Side-chain replacements in a nanobody designed against a glyoxalase family protein

The target was a glyoxalase/bleomycin resistance/dioxygenase family protein from Gammaproteobacteria.

Target sequence: MNKTHISLDVRNLDAALAFYRNFLQAEPAKVRPGYANFELDNPPLKLALNQANEGSVSHLGVQVADREAVFQSIERLQAAGLETLVETDTDCCHAVQDKVWIADPDGHRWEVFVVKGDAHNPEAEPCDCSCSA

Starting nanobody, numbered sequentially: QVQLVETGGGLVQPGGSLKLSCAASGSISSFDTMGWYRQAPGKQRELVATMKRDGKILSEDSVKGRFTISRDNAKNTVYLQMNSLKPEDTAVYYCNAAVWGDRLYSYWGQGTQVTVSS

Computed backbone of the complex, before any changes:
């Protein structure tokens, strides 16, 4: 099942967690220093919260089920004439990922990504793959 | 404004080897990723192998263990060593480089033909 991904920079992680718990009626799936996320099935959503100096949208994405879906997305996006950036084994959002990045005409960054594992990834930085601009 | 030029293609027998080169007009250390793609007749362009600035590699499963991507930053060149070549590897091979600047920039070479045939 594909999930919509939204990554937000927030000034106060605890305040954001309190807000999103109430808004989403859910508990976070992951909490780390300076980072948290929510994973929902209805609607299919992966919401990431990154502690930062300013509030903003960090990036957007679509989480796909497997590596084949990432490769199919690369092929489709390039055939459509979009500029792409492909990354592998990237520690993003405290998980190891393969992905393709695109950007819309206004510079909003989207990733199509698969999570390969996060069973042992203590050194991963919060969402500092190509999304740290 | 960045130019990529592929060389090293040609005709080779099954089981043979080729080494492709992609020369860049600027510093390749400034790109977030560089890679090789291929397009066989009547097919869409597909990823063969890509390498991040830190050296991490993603390779398509059918070439894993046979193809090796590498780079030489001093020569501004990325390579694809192709071993144990098969007829299904026949394609035009393209070099790609991509980087985040004020927007996403992606550059393609013109391609080099690889033909694997007896």
């Amino acid at each position: 099942m594909n999930k919509t991904h939204i990554s937000l920079d927030v000034r106060n992680l605890d305040a954001a967690l309190a807000f999103y718990r109430n808004f989403l009626q859910a508990e976070p799936a992951k909490v780390r220093p300076g980072y948290a996320n929510f994973e929902l099935d209805n609607p299919p959503l992966k919401l990431a919260l990154n502690q930062a100096n300013e509030g903003s949208v960090s990036h957007l994405g679509v989480q796909v089920a497997d590596r084949e879906a990432v490769f199919q997305s690369i092929e489709r996006l390039q055939a459509a004439g979009l500029e792409t950036l492909v990354e592998t084994d990237t520690d993003c959002c405290h998980a190891v990922q393969d992905k393709v990045w695109i950007a819309d005409p206004d510079g909003h960054r989207w990733e199509v990504f698969v999570v390969k594992g996060d069973a042992h990834n203590p050194e991963a930085e919060p969402c500092d793959c190509s999304c740290s601009a | 404004q960045v130019q990529l030029v592929e060389t090293g293609g040609g005709l080779v027998q099954p089981g043979g080897s080729l080494k492709l080169s992609c020369a860049a007009s600027g510093s390749i250390s400034s790109f977030d990723t560089m890679g090789w793609y291929r397009q066989a007749p009547g097919k869409q362009r597909e990823l063969v192998a890509t390498m991040k600035r830190d050296g991490k590699i993603l390779s398509e499963d059918s070439v894993k263990g046979r193809f090796t991507i590498s780079r030489d930053n001093a020569k501004n060149t990325v390579y694809l060593q192709m071993n144990s070549l098969k007829p299904e590897d026949t394609a035009v091979y393209y070099c790609n480089a991509a980087v985040w600047g004020d927007r996403l920039y992606s550059y393609w070479g013109q391609g080099t033909q690889v033909t694997v045939s007896s």

No binding was measured, and every structure and outcome below is a prediction.

The first design introduced I57V, A98V, L104V and S106N into the starting nanobody, the initial baseline. Ile57 had grazed target Thr88, Ala98 had met target Leu85, Leu104 had rested against target Glu83, Thr84, Leu85 and Ile102, and Ser106's backbone had hydrogen-bonded to target Glu83. The predicted binding verdict was strongly unfavorable. No reliable complex emerged, possibly because the valines fitted poorly around target Leu85.

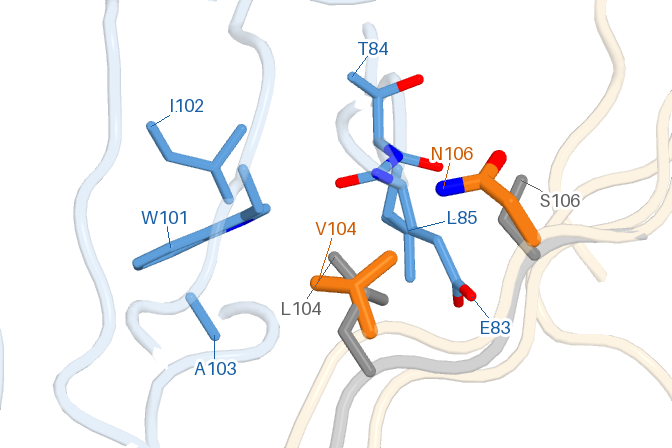
L104V and S106N overlaid on the baseline pose near target Glu83 to Leu85 and Ile102, with old side chains gray, new ones orange and target residues blue. Each close-up shows one of several predicted models, with close polar atoms joined by dashes; the discussion ignores those that don't recur across predictions.

The next design combined K52N in CDR2 with V99L in CDR3. Lys52 had contacted target Thr88 and hydrogen-bonded to target Thr90, while Val99 had only brushed target Leu85. The mutant was expected to bind much less avidly than the baseline. Its placement was uncertain, leaving the cause unresolved.

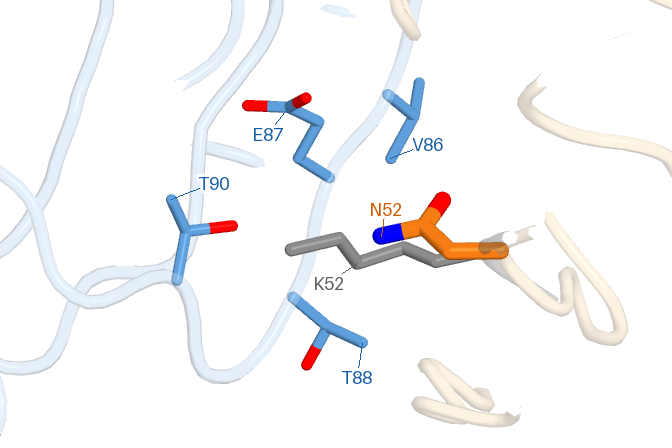
K52N overlaid on the baseline pose near target Val86 to Thr88 and Thr90.

K56G, V99G, D102E and Y105L followed. Lys56 had hydrogen-bonded to the backbone of target Asp89, Val99 and Tyr105 had skimmed target Leu85 and Glu83, and Asp102 had no stable partner. With these in the sequence, computed affinity was far lower. No dependable pose was found; glycine at 99 may have loosened CDR3.

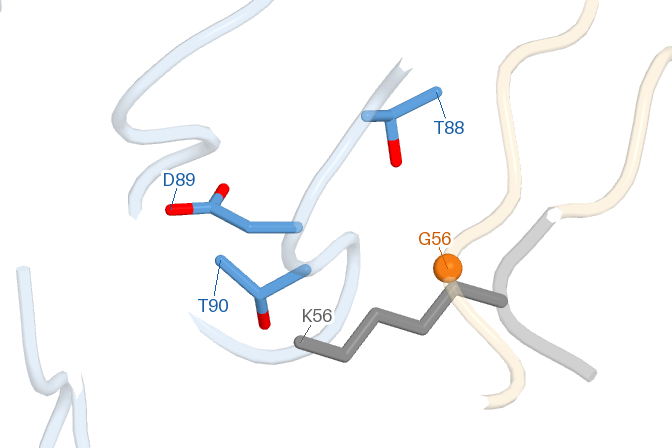
K56G beside target Thr88, Asp89 and Thr90.

Another design paired T50N with V99L, at positions that had lightly touched target Val86 and Leu85, respectively. Relative to the baseline, the pair sharply lowered predicted affinity. The complex could not be modelled reliably, and the slight original contacts offered no explanation.

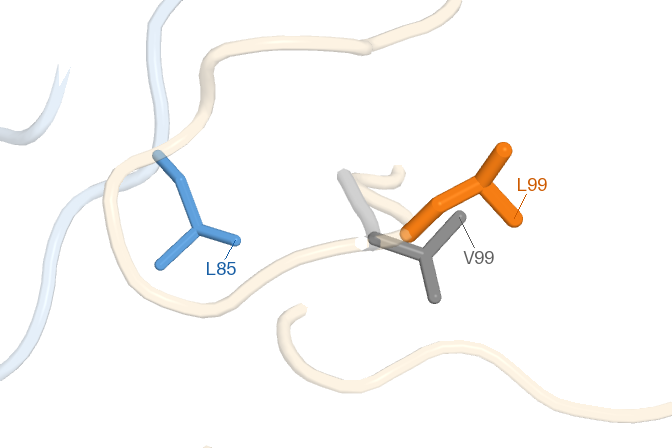
V99L overlaid on the baseline pose beside target Leu85.

D32Y, L58Q, A98P and S106T came next. Asp32 and Ala98 had lain against target Leu85, Leu58 against target Phe71 and Thr88, and Ser106 against target Glu83. As a result of these replacements, modelled affinity decreased greatly. No convincing pose remained. Polar glutamine may have suited the phenylalanine poorly, or proline may have distorted CDR3.

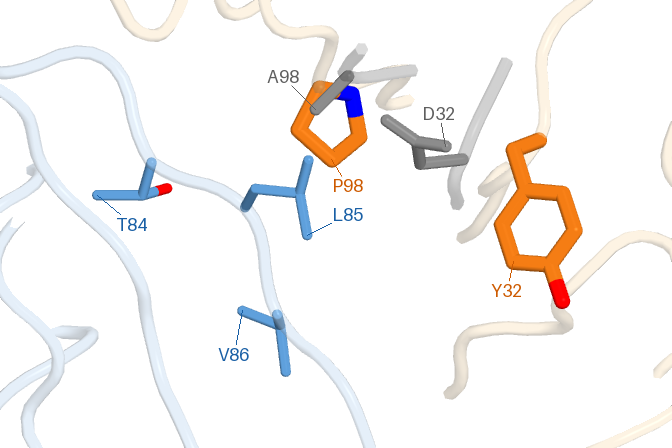
D32Y and A98P overlaid on the baseline pose near target Thr84 to Val86.

K52N was then combined with D102R. Lys52 had reached target Thr88 and Thr90, and Asp102 had made no lasting contact. The predicted verdict was favorable, and this design became the baseline. Asn52 lay against target Glu87 and hydrogen-bonded to the backbone of target Thr88. Binder Thr33 and Leu47 gained packing on target Val86, and binder Arg103 formed a salt bridge with target Glu83. The short amide plausibly suited the strand's backbone. Arg102 found no steady partner but may have complemented the acidic surface from a distance, so neither replacement could take sole credit.

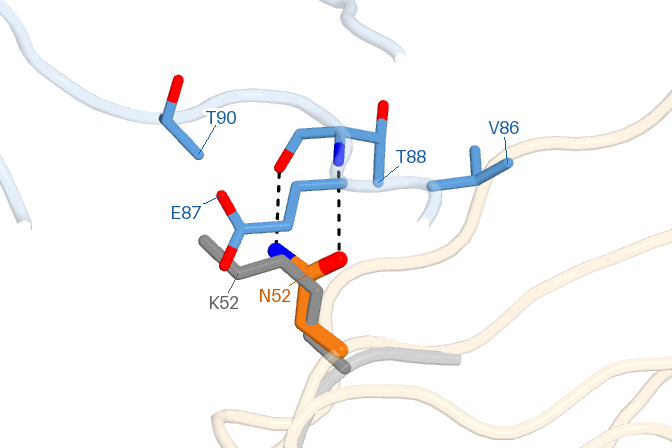
K52N beside target Val86 to Thr88 and Thr90.

The following design carried N52K and K56S, replacing residues that had hydrogen-bonded to the backbone of target Thr88 and Asp89, respectively. This mutant was predicted to bind far less avidly. Lys52 bonded to target Thr90 again, Ser56 merely grazed target Thr88, and binder Thr33 and Leu47 lost their packing on target Val86. Giving up both backbone bonds probably loosened CDR2's hold.

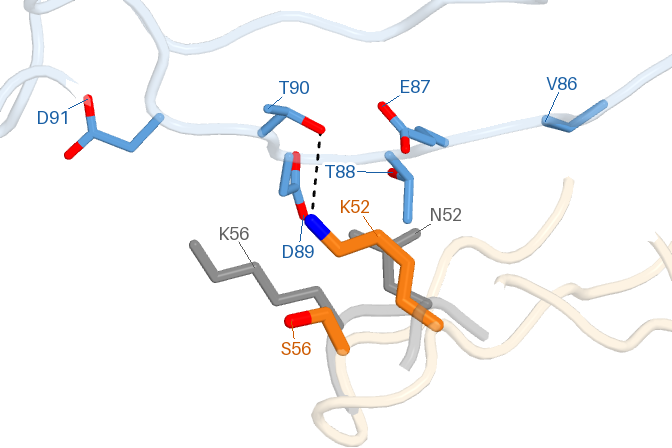
N52K and K56S along target Val86 to Asp91.

D32L and L104T altered two residues that had rested on target Leu85, with Leu104 also reaching target Glu83, Thr84 and Ile102. Once both were present, expected affinity was much lower. No reliable pose resulted, perhaps because the smaller, polar threonine covered this greasy patch poorly.

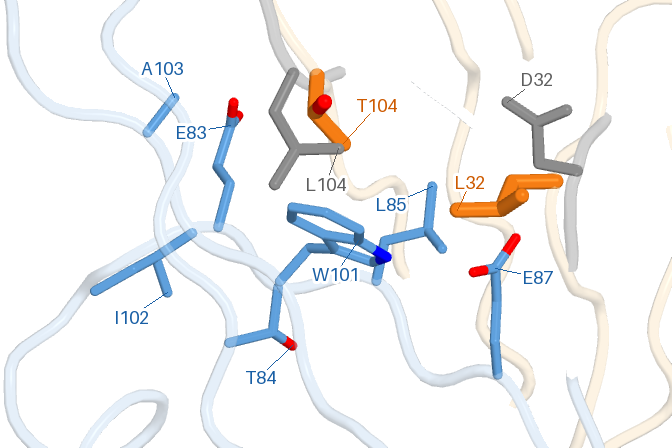
L104T and D32L overlaid on the baseline pose near target Glu83 to Leu85 and Ile102.

The next replacements were K56Y, W100R, Y105H and S106H. Lys56 had bonded to target Asp89, Trp100 had covered target Leu85, Trp101, Ala103 and Arg109, and Tyr105 and Ser106 had bordered target Glu83. Against the baseline, the set greatly lowered computed affinity, and the pose was uncertain. Arginine at 100 was a plausible culprit, removing a broad aromatic face and bringing positive charge toward target Arg109.

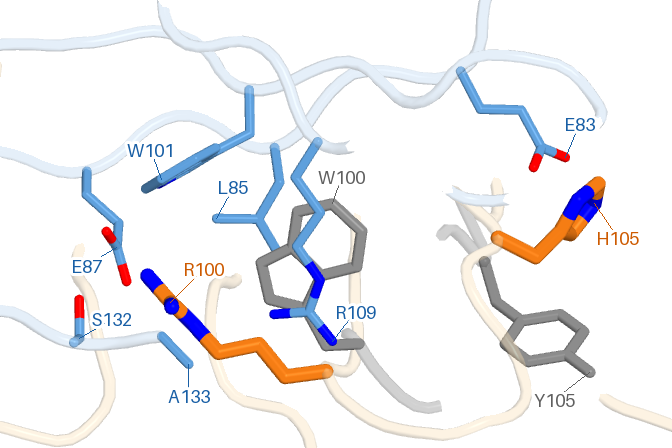
W100R and Y105H overlaid on the baseline pose near target Glu83, Leu85, Trp101 and Arg109.

K56P and L104F changed the partner of target Asp89 and the leucine lying between target Leu85 and Ile102. Predicted affinity decreased steeply as a result. No credible complex formed; proline may have strained CDR2, or phenylalanine may have been too bulky.

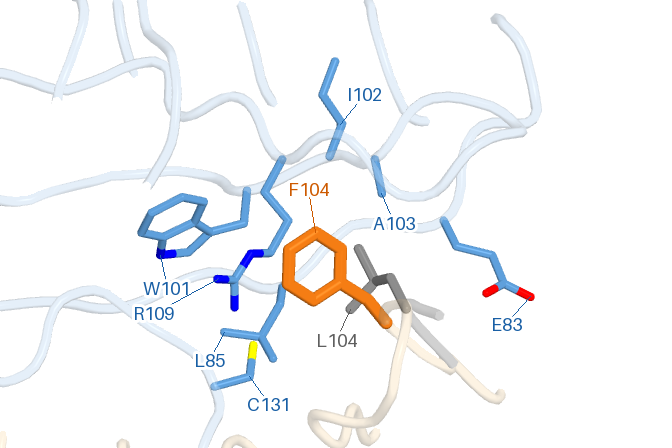
L104F overlaid near target Glu83, Leu85, Trp101 and Ile102.

T33I, I57N, R103N and Y105G were introduced together. Thr33 had hydrogen-bonded to the backbone of target Val86, Arg103 had paired with target Glu83, and Ile57 and Tyr105 had made marginal contacts. The computed verdict was strongly unfavorable. No trustworthy pose was obtained, possibly because both a hydrogen-bonding hydroxyl and a salt-bridging charge were gone.

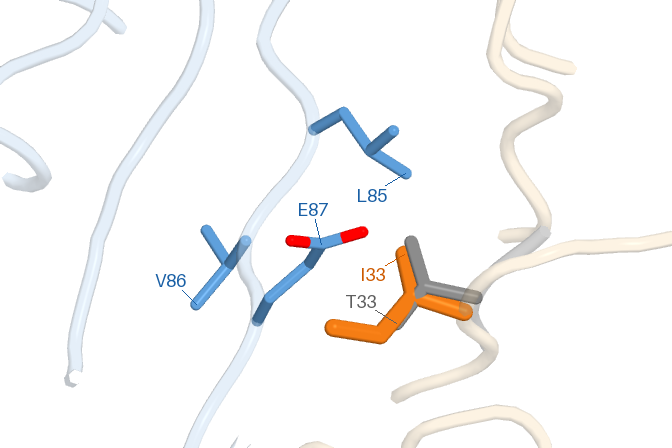
T33I near target Leu85, Val86 and Glu87.

Another design combined L58I and Y105D. Leu58 had rested on target Phe71 and Thr88, and Tyr105 had brushed target Glu83. The mutant was expected to bind less avidly than the baseline. Ile58 added contacts with target Arg67 and Asp98, but Asp105 had no stable partner and binder Thr50 lost its packing on target Val86. Binder Arg103 exchanged its salt bridge for a backbone hydrogen bond to target Pro105. The new acid may have repelled target Glu83 and disturbed that pairing.

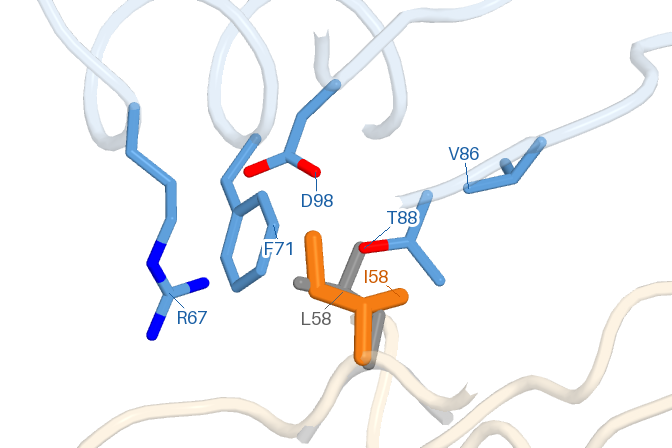
L58I among target Arg67, Phe71, Thr88 and Asp98.

T50N, K56G, V99L and Y105L followed. Thr50 had lain against target Val86, Lys56 had bonded to target Asp89, and Val99 and Tyr105 had skimmed target Leu85 and Glu83. With these in place, predicted affinity was higher, and the design became the baseline. Asn50 hydrogen-bonded to the backbone of target Val86, while Gly56 and both leucines made only glancing contacts. Binder Tyr37, Leu58 and Glu60 gained contacts with target Gln78, Asp98 and Phe71, respectively; binder Asp32 lost its packing on target Leu85, as did Thr33 and Leu47 on target Val86. The new backbone bond may have compensated for the one Lys56 had made. All four replacements had appeared in weaker designs lacking Arg102, suggesting that their value depended on the surrounding sequence.

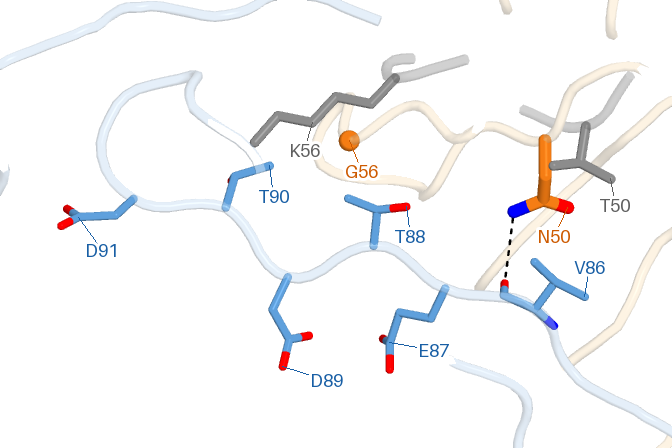
K56G and T50N along target Val86 to Asp91.

N52E, G55K, G56F and S59E all lay in CDR2. Asn52 had bonded to the backbone of target Thr88, Gly55 had no steady partner, Gly56 had grazed target Thr88 and Thr90, and Ser59's backbone had bonded to target Arg67. Compared with the baseline, the set markedly lowered modelled affinity. The pose was unreliable, perhaps because Glu52 repelled target Glu87 or the loop needed its glycines.

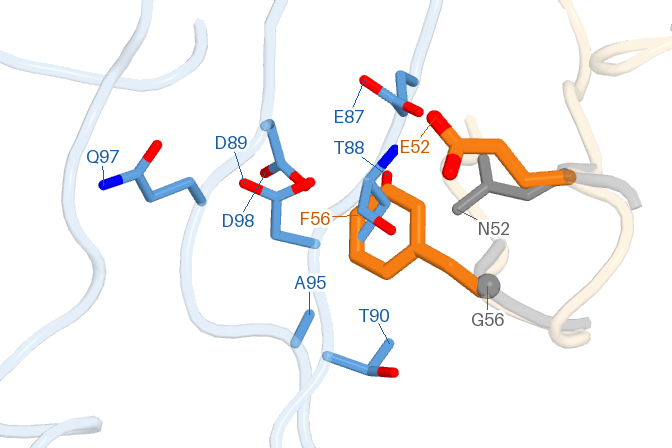
N52E and G56F overlaid on the baseline pose near target Glu87 to Thr90.

G55A, G56L, S59Q and L104M replaced the same two glycines, the serine bonded to target Arg67 and the leucine covering target Leu85 and Ile102. Expected affinity decreased greatly as a result. No dependable complex emerged; a stiffer CDR2 or a poorer fit of flexible methionine could have been responsible.

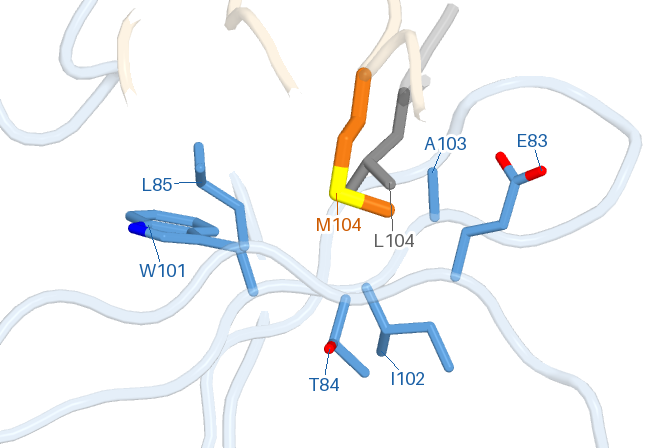
L104M near target Glu83 to Leu85 and Trp101 to Ala103.

N52L was paired with I57T. Asn52 had contacted target Glu87 and bonded to the backbone of target Thr88, which Ile57 had brushed. The predicted verdict was strongly unfavorable. Leu52 touched target Glu87 and Thr90, and Thr57 had no stable contact. Binder Asn50 gained a bond to target Thr88 and some packing returned near CDR1, but binder Tyr37, Asn50 and Leu58 lost packing on target Gln78, Val86 and Phe71, respectively. Leucine's inability to replace the amide's hydrogen bond probably let the interface shift.

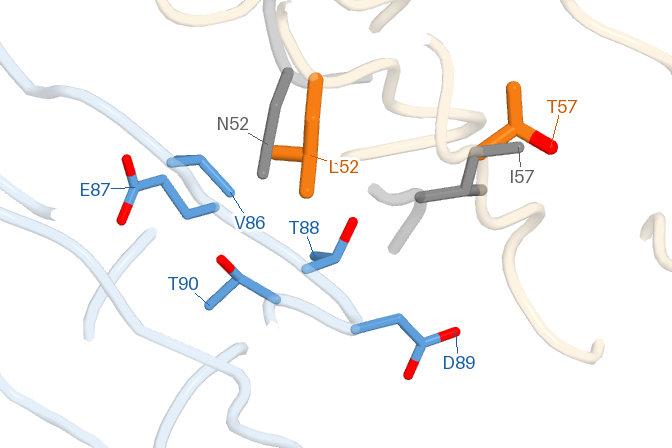
N52L and I57T along target Val86 to Thr90.

The best design overall carried T50N, K52N, K56G, V99L, D102R and Y105L. It was predicted to bind far better than the starting nanobody, with moderate confidence in the interface.

Final sequence: QVQLVETGGGLVQPGGSLKLSCAASGSISSFDTMGWYRQAPGKQRELVANMNRDGGILSEDSVKGRFTISRDNAKNTVYLQMNSLKPEDTAVYYCNAALWGRRLLSYWGQGTQVTVSS

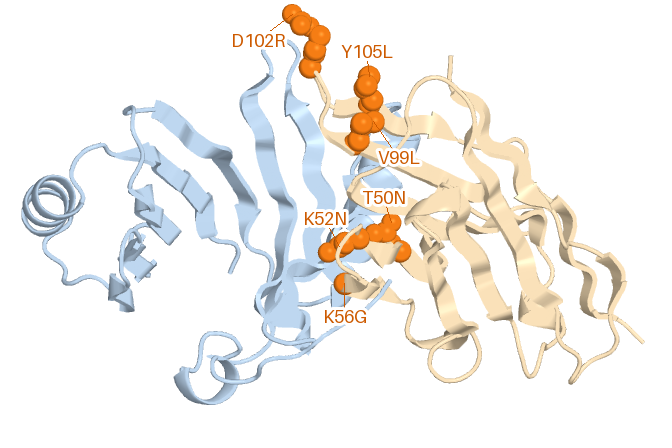
The final complex, with the target pale blue, the binder pale orange and side chains differing from the start as orange spheres.

The predictions favored short polar side chains, binder Thr33, Asn50 and Asn52, hydrogen-bonding to the target backbone at Val86 and Thr88. They favored hydrophobic cover from binder Ala98, Trp100 and Leu104 around target Leu85, and from binder Leu47 and Leu58 on target Phe71. Binder Arg103 and Asp61 supplied opposite charges for target Glu83 and Arg67, while binder Tyr37 and Trp108 met target Gln78. Designs fared worse when they replaced Trp100 or Leu104, exchanged Asn52 for a charged or hydrophobic residue, put a ring or leucine at binder position 56, or added acid near target Glu83 or Glu87. Because no replacement was tested alone, these preferences remained inferences from combinations.